The target is ATP-dependent Clp protease proteolytic subunit 3 from Rhizobium etli, part of a bacterial machine that degrades proteins. The site comprises a glycine-rich loop, the helix that follows it, and a charged patch on a neighbouring helix.

Target sequence: MNDEEQDDKTKELPLGKETEANLFKSRSIFIYGPINQELAQKVCSQLVALAAASDEDIRIYVNSPGGHVESGDSIHDMVKFIKPKVWMIGTGWVASAGALIYVAAPRERRLCLPNTRFLLHQPSGGTRGMASDIEIQAREIIKMNERLNKIMAEATGQPLEKIAKDTDRDYWLSAEEAKDYGLVSRIVTSQADI

The starting design is a three-helix minibinder of 82 residues: GMLENFRRFAAELRTPEHAKVLYLLHQGAEEYSEDEWARLLREGGPEADIRHVEDDLRAVRQLMAELEPLMARLRAEEAAAQ

In silico complex, binder last:
Amino acid sequence: MNDEEQDDKTKELPLGKETEANLFKSRSIFIYGPINQELAQKVCSQLVALAAASDEDIRIYVNSPGGHVESGDSIHDMVKFIKPKVWMIGTGWVASAGALIYVAAPRERRLCLPNTRFLLHQPSGGTRGMASDIEIQAREIIKMNERLNKIMAEATGQPLEKIAKDTDRDYWLSAEEAKDYGLVSRIVTSQADI
Amino acid sequence: GMLENFRRFAAELRTPEHAKVLYLLHQGAEEYSEDEWARLLREGGPEADIRHVEDDLRAVRQLMAELEPLMARLRAEEAAAQ
Repeated sequence: MNDEEQDDKTKELPLGKETEANLFKSRSIFIYGPINQELAQKVCSQLVALAAASDEDIRIYVNSPGGHVESGDSIHDMVKFIKPKVWMIGTGWVASAGALIYVAAPRERRLCLPNTRFLLHQPSGGTRGMASDIEIQAREIIKMNERLNKIMAEATGQPLEKIAKDTDRDYWLSAEEAKDYGLVSRIVTSQADI
Repeated sequence: GMLENFRRFAAELRTPEHAKVLYLLHQGAEEYSEDEWARLLREGGPEADIRHVEDDLRAVRQLMAELEPLMARLRAEEAAAQ
């Protein structure tokens, strides 16, 4: 009932208040895990709050397999909407809707850590639903994939046909390959490089 | 009908990814309809509803069977064009 119980409670101390204050002060946002509406609300709220506080640059660290495309669109558009410049730092992996968010910054502001992997992958579509209107659903998914391919082609400078081919299959890129592809401008190894 | 609409839309497909989208949507529709069929039988649903779901299952399964060789053909054509 003494030190061991206090050690357990100390290990469980919340880091939220001090950590969140320091992250806000450093203008840093972490997009980790699946993209969904809850995450998009949190990130967009952080972007608005940081933009209201100052015009200084914002840093977003992206480590995400992707997820809900429209939530990714919301973050992508918000990054372009606000006045402060945004830097994207890829870490872990950056895929699908995560890559959509990542390319919201121009190439010169897209960085990654050395062991980052990028996955070019488009939503396959498909969830349980009624057979009626499959043609309508398919047309909307195809339009969405074409739009996303266009964004990636513009962001990387790659031909649209190459993007379409590369995203049809899971096309994994190392940090160096992503730099050569036009996704990343610099691979950074130290906080001093940011 | 459904088959005619499918064949018209399938003629517009140019990549294996487009065919894959259609296949996955039909697979989802099959799973949904199988669950609906089983529920209606278990709960004693109206015969008209059961018949509708059985017709949907039949159509979806036929379309999936037609999509498999189409996807294979489009993949082969894409590989040959490299």

All structures and binding outcomes here are computational predictions, and none has been measured. Each mutant is made from the best design so far, called the baseline, and compared with it. Residues numbered up to 82 are the binder's, and those above 120 are the target's.

The first mutant carries L24Q and V60D, and its predicted affinity is lower. Leucine in the binder's second helix and valine in its third give way to a polar and a charged side chain. Neither the start nor the mutant docks reliably, so contacts cannot explain the difference. The start remains the baseline.

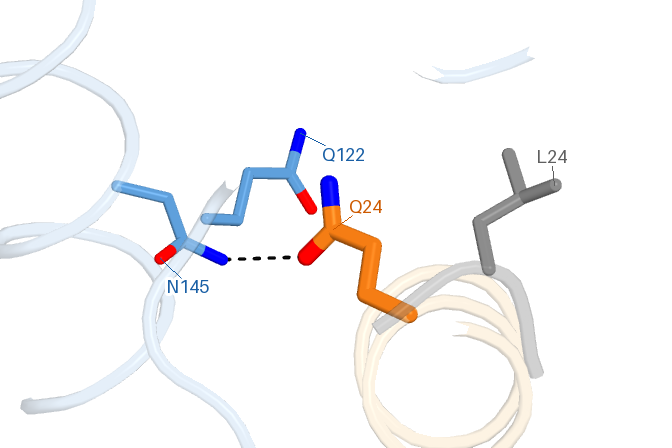
L24Q near target Q122 and N145, with the old binder laid onto the new pose, the old side chain gray, the new one orange and target residues blue. Only one of the repeated predictions is pictured each time, with dashes for its possible hydrogen bonds; some don't hold up in repeat predictions, and the text doesn't count them.

With E17Q and H18Q, predicted affinity increases greatly. The binder now takes a well-defined position, with both glutamines, early in its second helix, against the target. Q17 rests on A164 and D168, while Q18 lies against I142 and hydrogen-bonds to E146. Removing a negative charge beside D168 plausibly relieves repulsion, and glutamine at 18 offers both methylenes for the isoleucine and an amide for the carboxylate. Their contributions cannot be separated, and both enter the baseline.

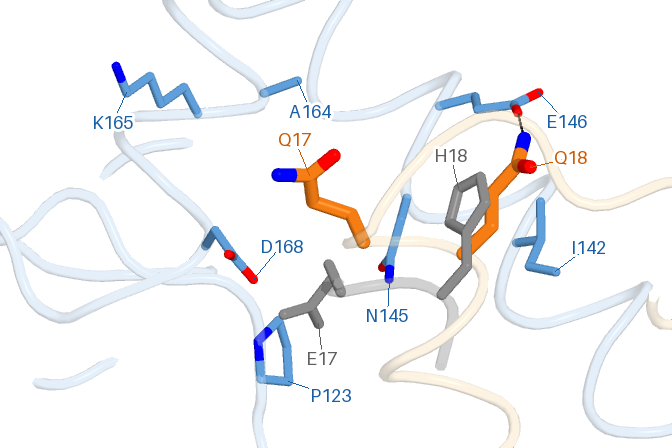
E17Q and H18Q among target residues including I142, E146, A164 and D168.

Q18V with H26I is predicted to bind far worse. In the baseline, Q18 spans target I142 and E146, and H26 leans on I134, but the mutant has no dependable placement. Valine cannot supply the hydrogen bond to E146, which may matter, though H26I could also contribute.

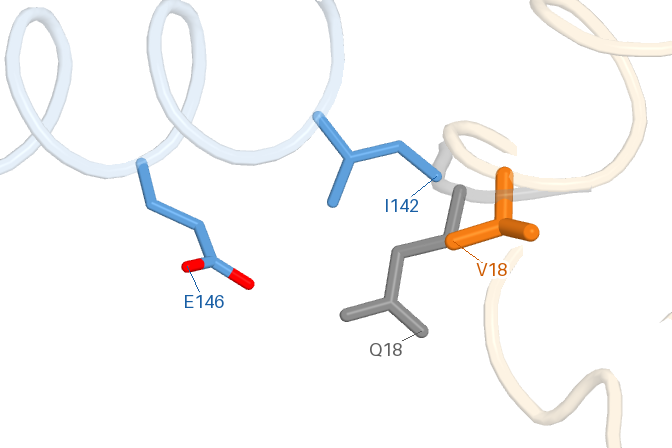
Q18V beside target I142 and E146.

H26V and Y32Q leave predicted affinity about the same. Valine keeps the histidine's contact with target I134. Y32 lay over G129 and M130 in the target loop, whereas Q32 meets R128 and G129 and hydrogen-bonds to the G129 backbone. Binder M2, F6 and L24 pick up contacts as L25 loses I134. These exchanges may roughly cancel, and neither mutation is kept.

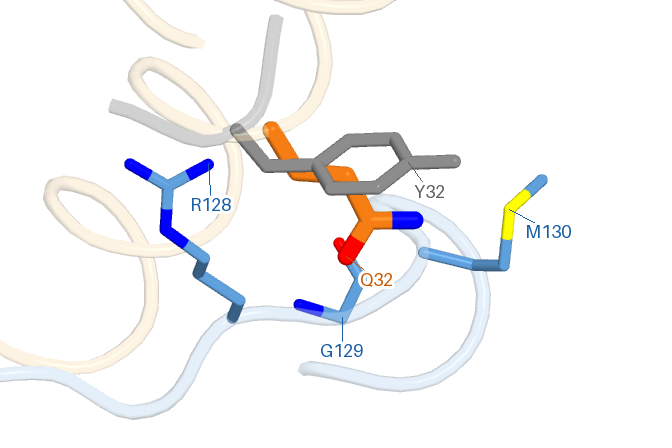
Y32Q with target R128, G129 and M130.

Pairing H26S with Q62R lowers predicted affinity sharply. Serine removes the ring that touched target I134, and arginine adds a charge at a third-helix position that had no consistent target partner. The docking becomes uncertain, leaving the cause unresolved.

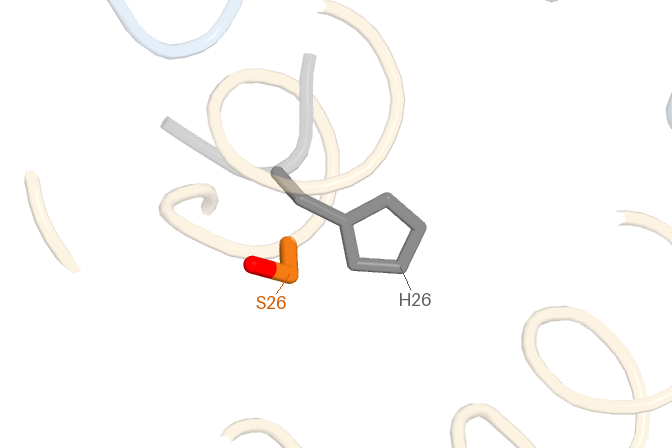
H26S with the old binder laid onto the new pose and no target residue near enough to draw.

The Q17W and Y32F mutant also has much lower predicted affinity, and no reliable binding mode. Tryptophan may be too bulky where Q17 met target A164 and D168. Phenylalanine only removes the hydroxyl from the ring over G129 and M130, a milder change, although one that is not tested separately.

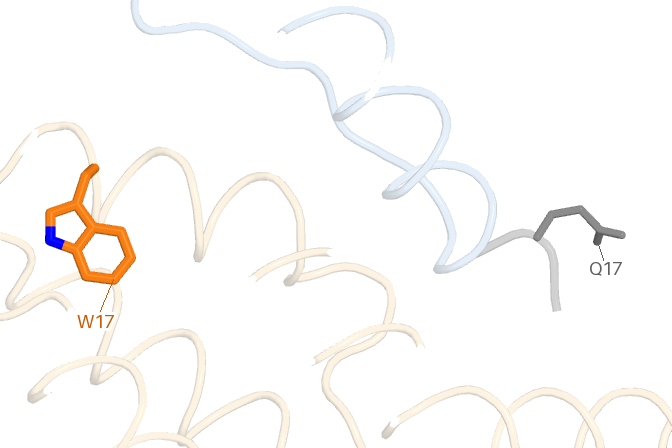
Q17W with the old binder superimposed on the new pose and no target residue within drawing range.

K20R with Q82W decreases predicted affinity slightly. K20 engaged target D168 through a salt bridge and a hydrogen bond to its backbone. Arginine keeps the charge but lies against target R169, apparently trading attraction for repulsion. At the binder's C terminus, W82 contacts E161 and K162, whereas glutamine only grazed K165. Elsewhere, binder R8 pairs with E135 but approaches the like-charged R139, and Q17 loses D168. The baseline stands.

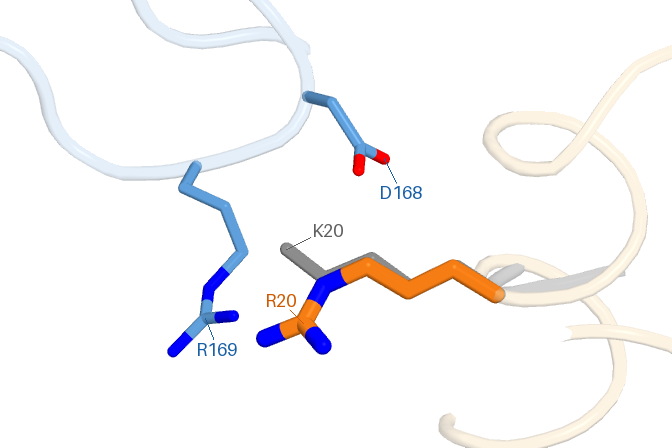
K20R next to target D168 and R169.

For F9R and G28A, predicted affinity is far lower. F9, in the first helix, lay across target E135, A138 and R139, while G28 skimmed the loop from T127 to G129. Arginine would replace aromatic packing with a positive charge near R139, and an added methyl might crowd the loop. Both ideas are tentative, since the mutant cannot be placed with confidence.

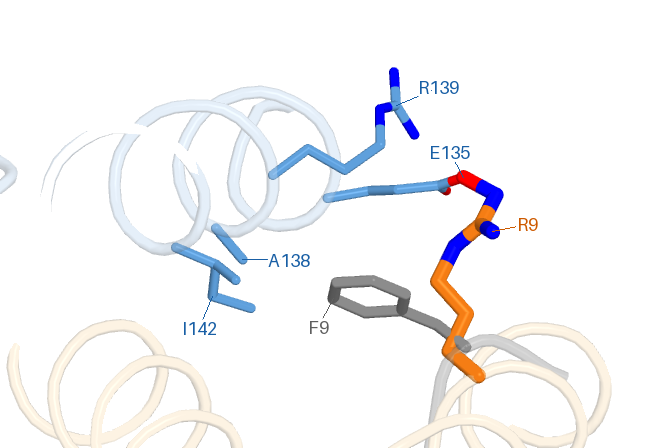
F9R with target E135, A138, R139 and I142.

H26W with D35L is predicted to bind worse. Tryptophan retains target I134 and also reaches A131, but leucine gives up the salt bridge from D35 to R128 and finds no lasting partner. Binder Q17, A29 and Y32 lose some packing too. The larger ring seems not to make up for these losses.

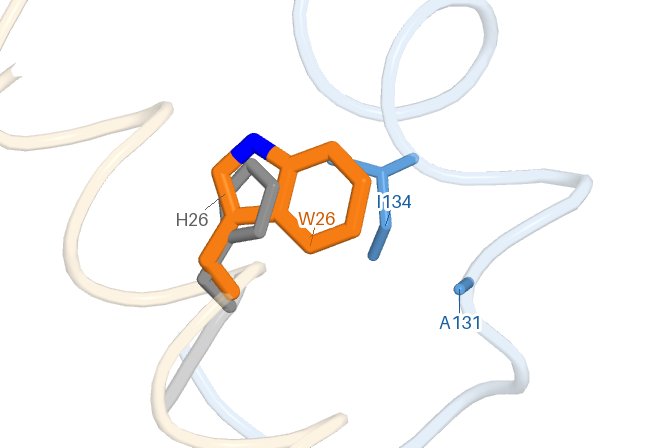
H26W beside target A131 and I134.

Predicted affinity also decreases with H26I and D49A. Locally little changes: isoleucine still touches target I134, and position 49 has no regular target contact in either form. The cost may be indirect, because although M2 and R8 gain contacts, L25 leaves I134, Y32 leaves G129, and the salt bridge between D35 and R128 breaks.

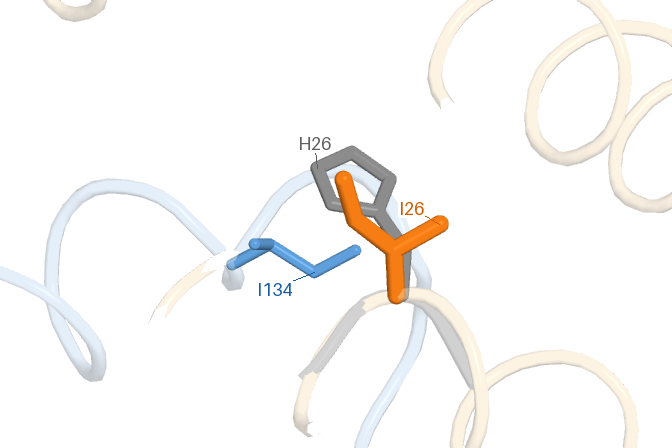
H26I beside target I134.

L13K and Q18W together are predicted to bind much worse. L13, in the loop after the binder's first helix, brushed target I142, which Q18 also contacted while bonding to E146. The new arrangement is too uncertain to read, but a charge near the isoleucine and a bulky ring in place of the amide are both plausible liabilities.

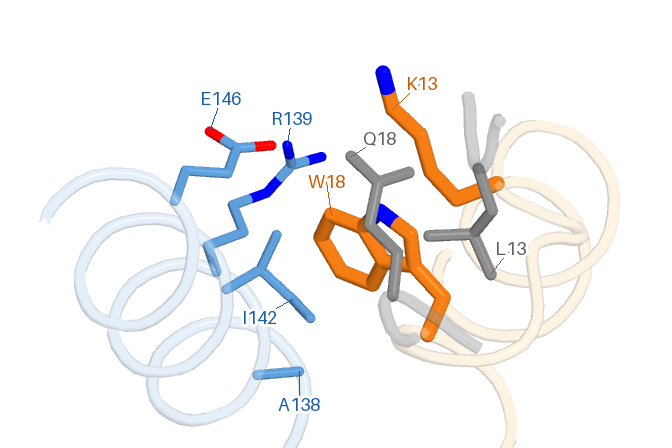
Q18W and L13K with target A138, R139, I142 and E146.

With Q18K and D35W, predicted affinity is lower. Lysine looks reasonable, keeping target I142 and turning the hydrogen bond to E146 into a salt bridge. Tryptophan, however, abandons the pairing with R128 without a steady replacement, and Y32 loses M130. A looser hold on the target loop is the likelier explanation, though a cost from lysine cannot be excluded.

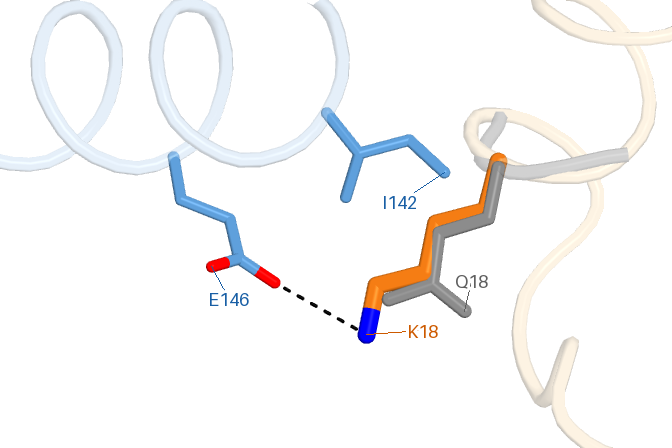
Q18K beside target I142 and E146.

The F9Y and G28Y mutant is predicted to bind worse. Y9 preserves the packing on target E135, A138 and R139 and adds a hydrogen bond to the R139 backbone. Y28 presses against R128 where glycine hardly met the loop, and Q17 exchanges its A164 contact for a hydrogen bond to D168. These contacts do not explain the decline. The baseline still carries only E17Q and H18Q.

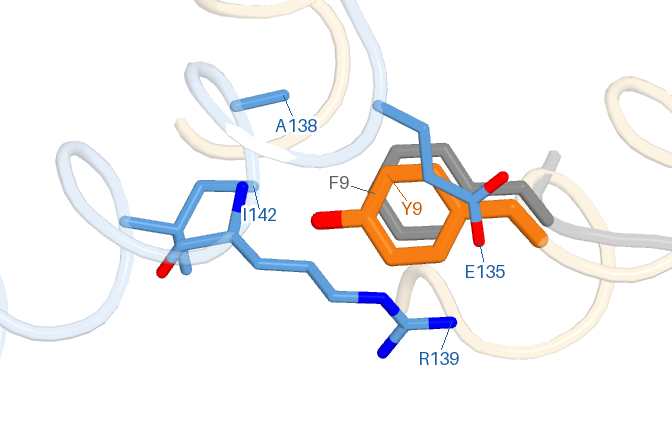
F9Y with target E135, A138, R139 and I142.

L24R with H26S raises predicted affinity by a wide margin. Arginine lies on target S124 as leucine did, and serine makes only glancing contact with I134, where histidine had packed. The gains appear in the first helix, as M2 reaches A131 and S132 and F6 reaches I134. Arginine may suit the polar loop while serine leaves room for that helix to settle. Yet similar contacts appeared with H26V and Y32Q without benefit, and H26S fared poorly alongside Q62R, so the credit belongs to the pair. Both are carried forward.

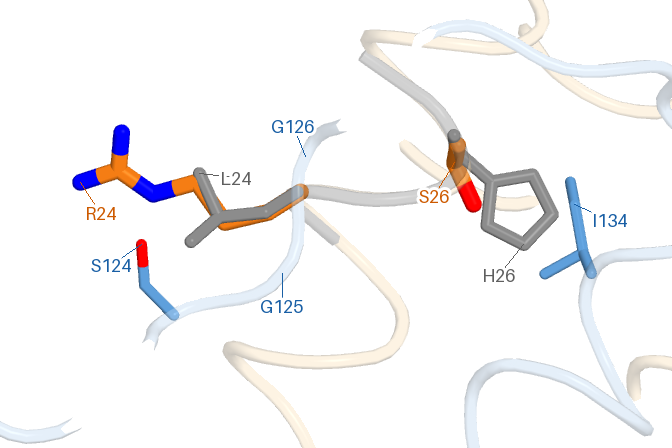
L24R and H26S with target S124, G125, G126 and I134.

On this baseline, M2L and F6L increase predicted affinity. L2 keeps target A131 while letting go of S132, and L6 holds I134 and adds E135. Compact aliphatic side chains may fit this end of the target helix more neatly than a flexible methionine and a broad ring. Both mutations join the baseline.

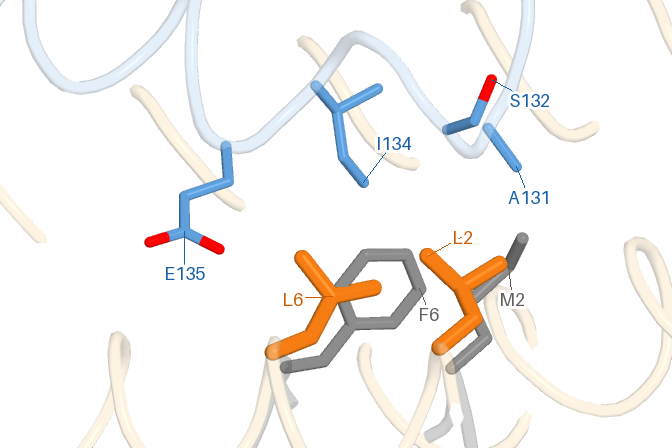
M2L and F6L with target A131, S132, I134 and E135.

After R24T and L25M, predicted affinity is essentially unchanged. Arginine touched target S124 and G125, and threonine retains only S124. Methionine keeps the leucine's contacts with Q137 and A138 but trades I134 and I141 for G125, while binder A29 replaces L22 against I134. The region seems able to repack at little cost, and the baseline is retained.

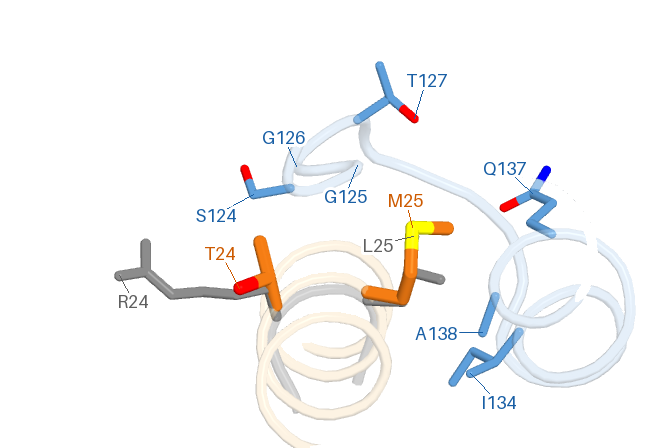
L25M and R24T with target S124 to T127, I134, Q137 and A138.

The best design carries M2L, F6L, E17Q, H18Q, L24R and H26S. It has a confidently modelled interface and is predicted to bind far better than the start.

Its sequence is: GLLENLRRFAAELRTPQQAKVLYRLSQGAEEYSEDEWARLLREGGPEADIRHVEDDLRAVRQLMAELEPLMARLRAEEAAAQ

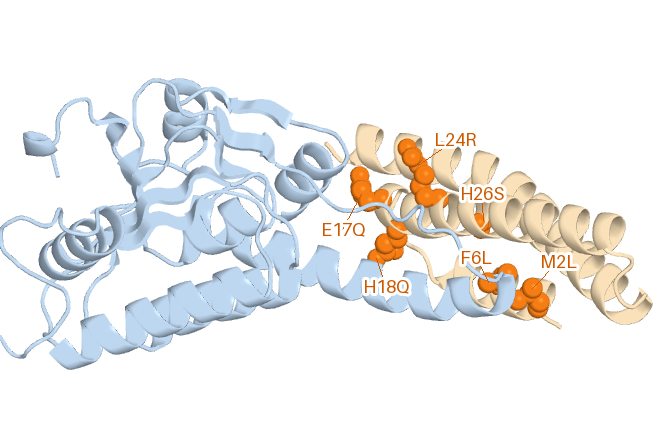
The whole final complex, with the target pale blue, the binder pale orange and side chains that differ from the start as orange spheres.

Against this target, the predictions favor a nonpolar face laid along the helix from A131 to I142. Binder L2, L6, F9, V21, L22, L25 and A29 supply most of it, with leucines preferred as a pair at 2 and 6. Arginine at 24 with serine at 26 is a favored combination, although threonine at 24 with methionine at 25 does about as well, and extra bulk at 26 shows no benefit.

Around that face, the predictions favor matched polar partners: a neutral glutamine at 17 beside target D168, a glutamine at 18 reaching both I142 and E146, a lysine at 20 for D168, and an aspartate at 35 for R128. Binder E12 and R75 add salt bridges to R139 and D168 respectively, and Y32 covers G129 and M130. Since the mutations come in pairs, the warnings are provisional, but the predictions argue against tryptophan at 17, hydrophobic replacements at 18, arginine placed beside target R139 or R169, and changes that break the salt bridge to R128.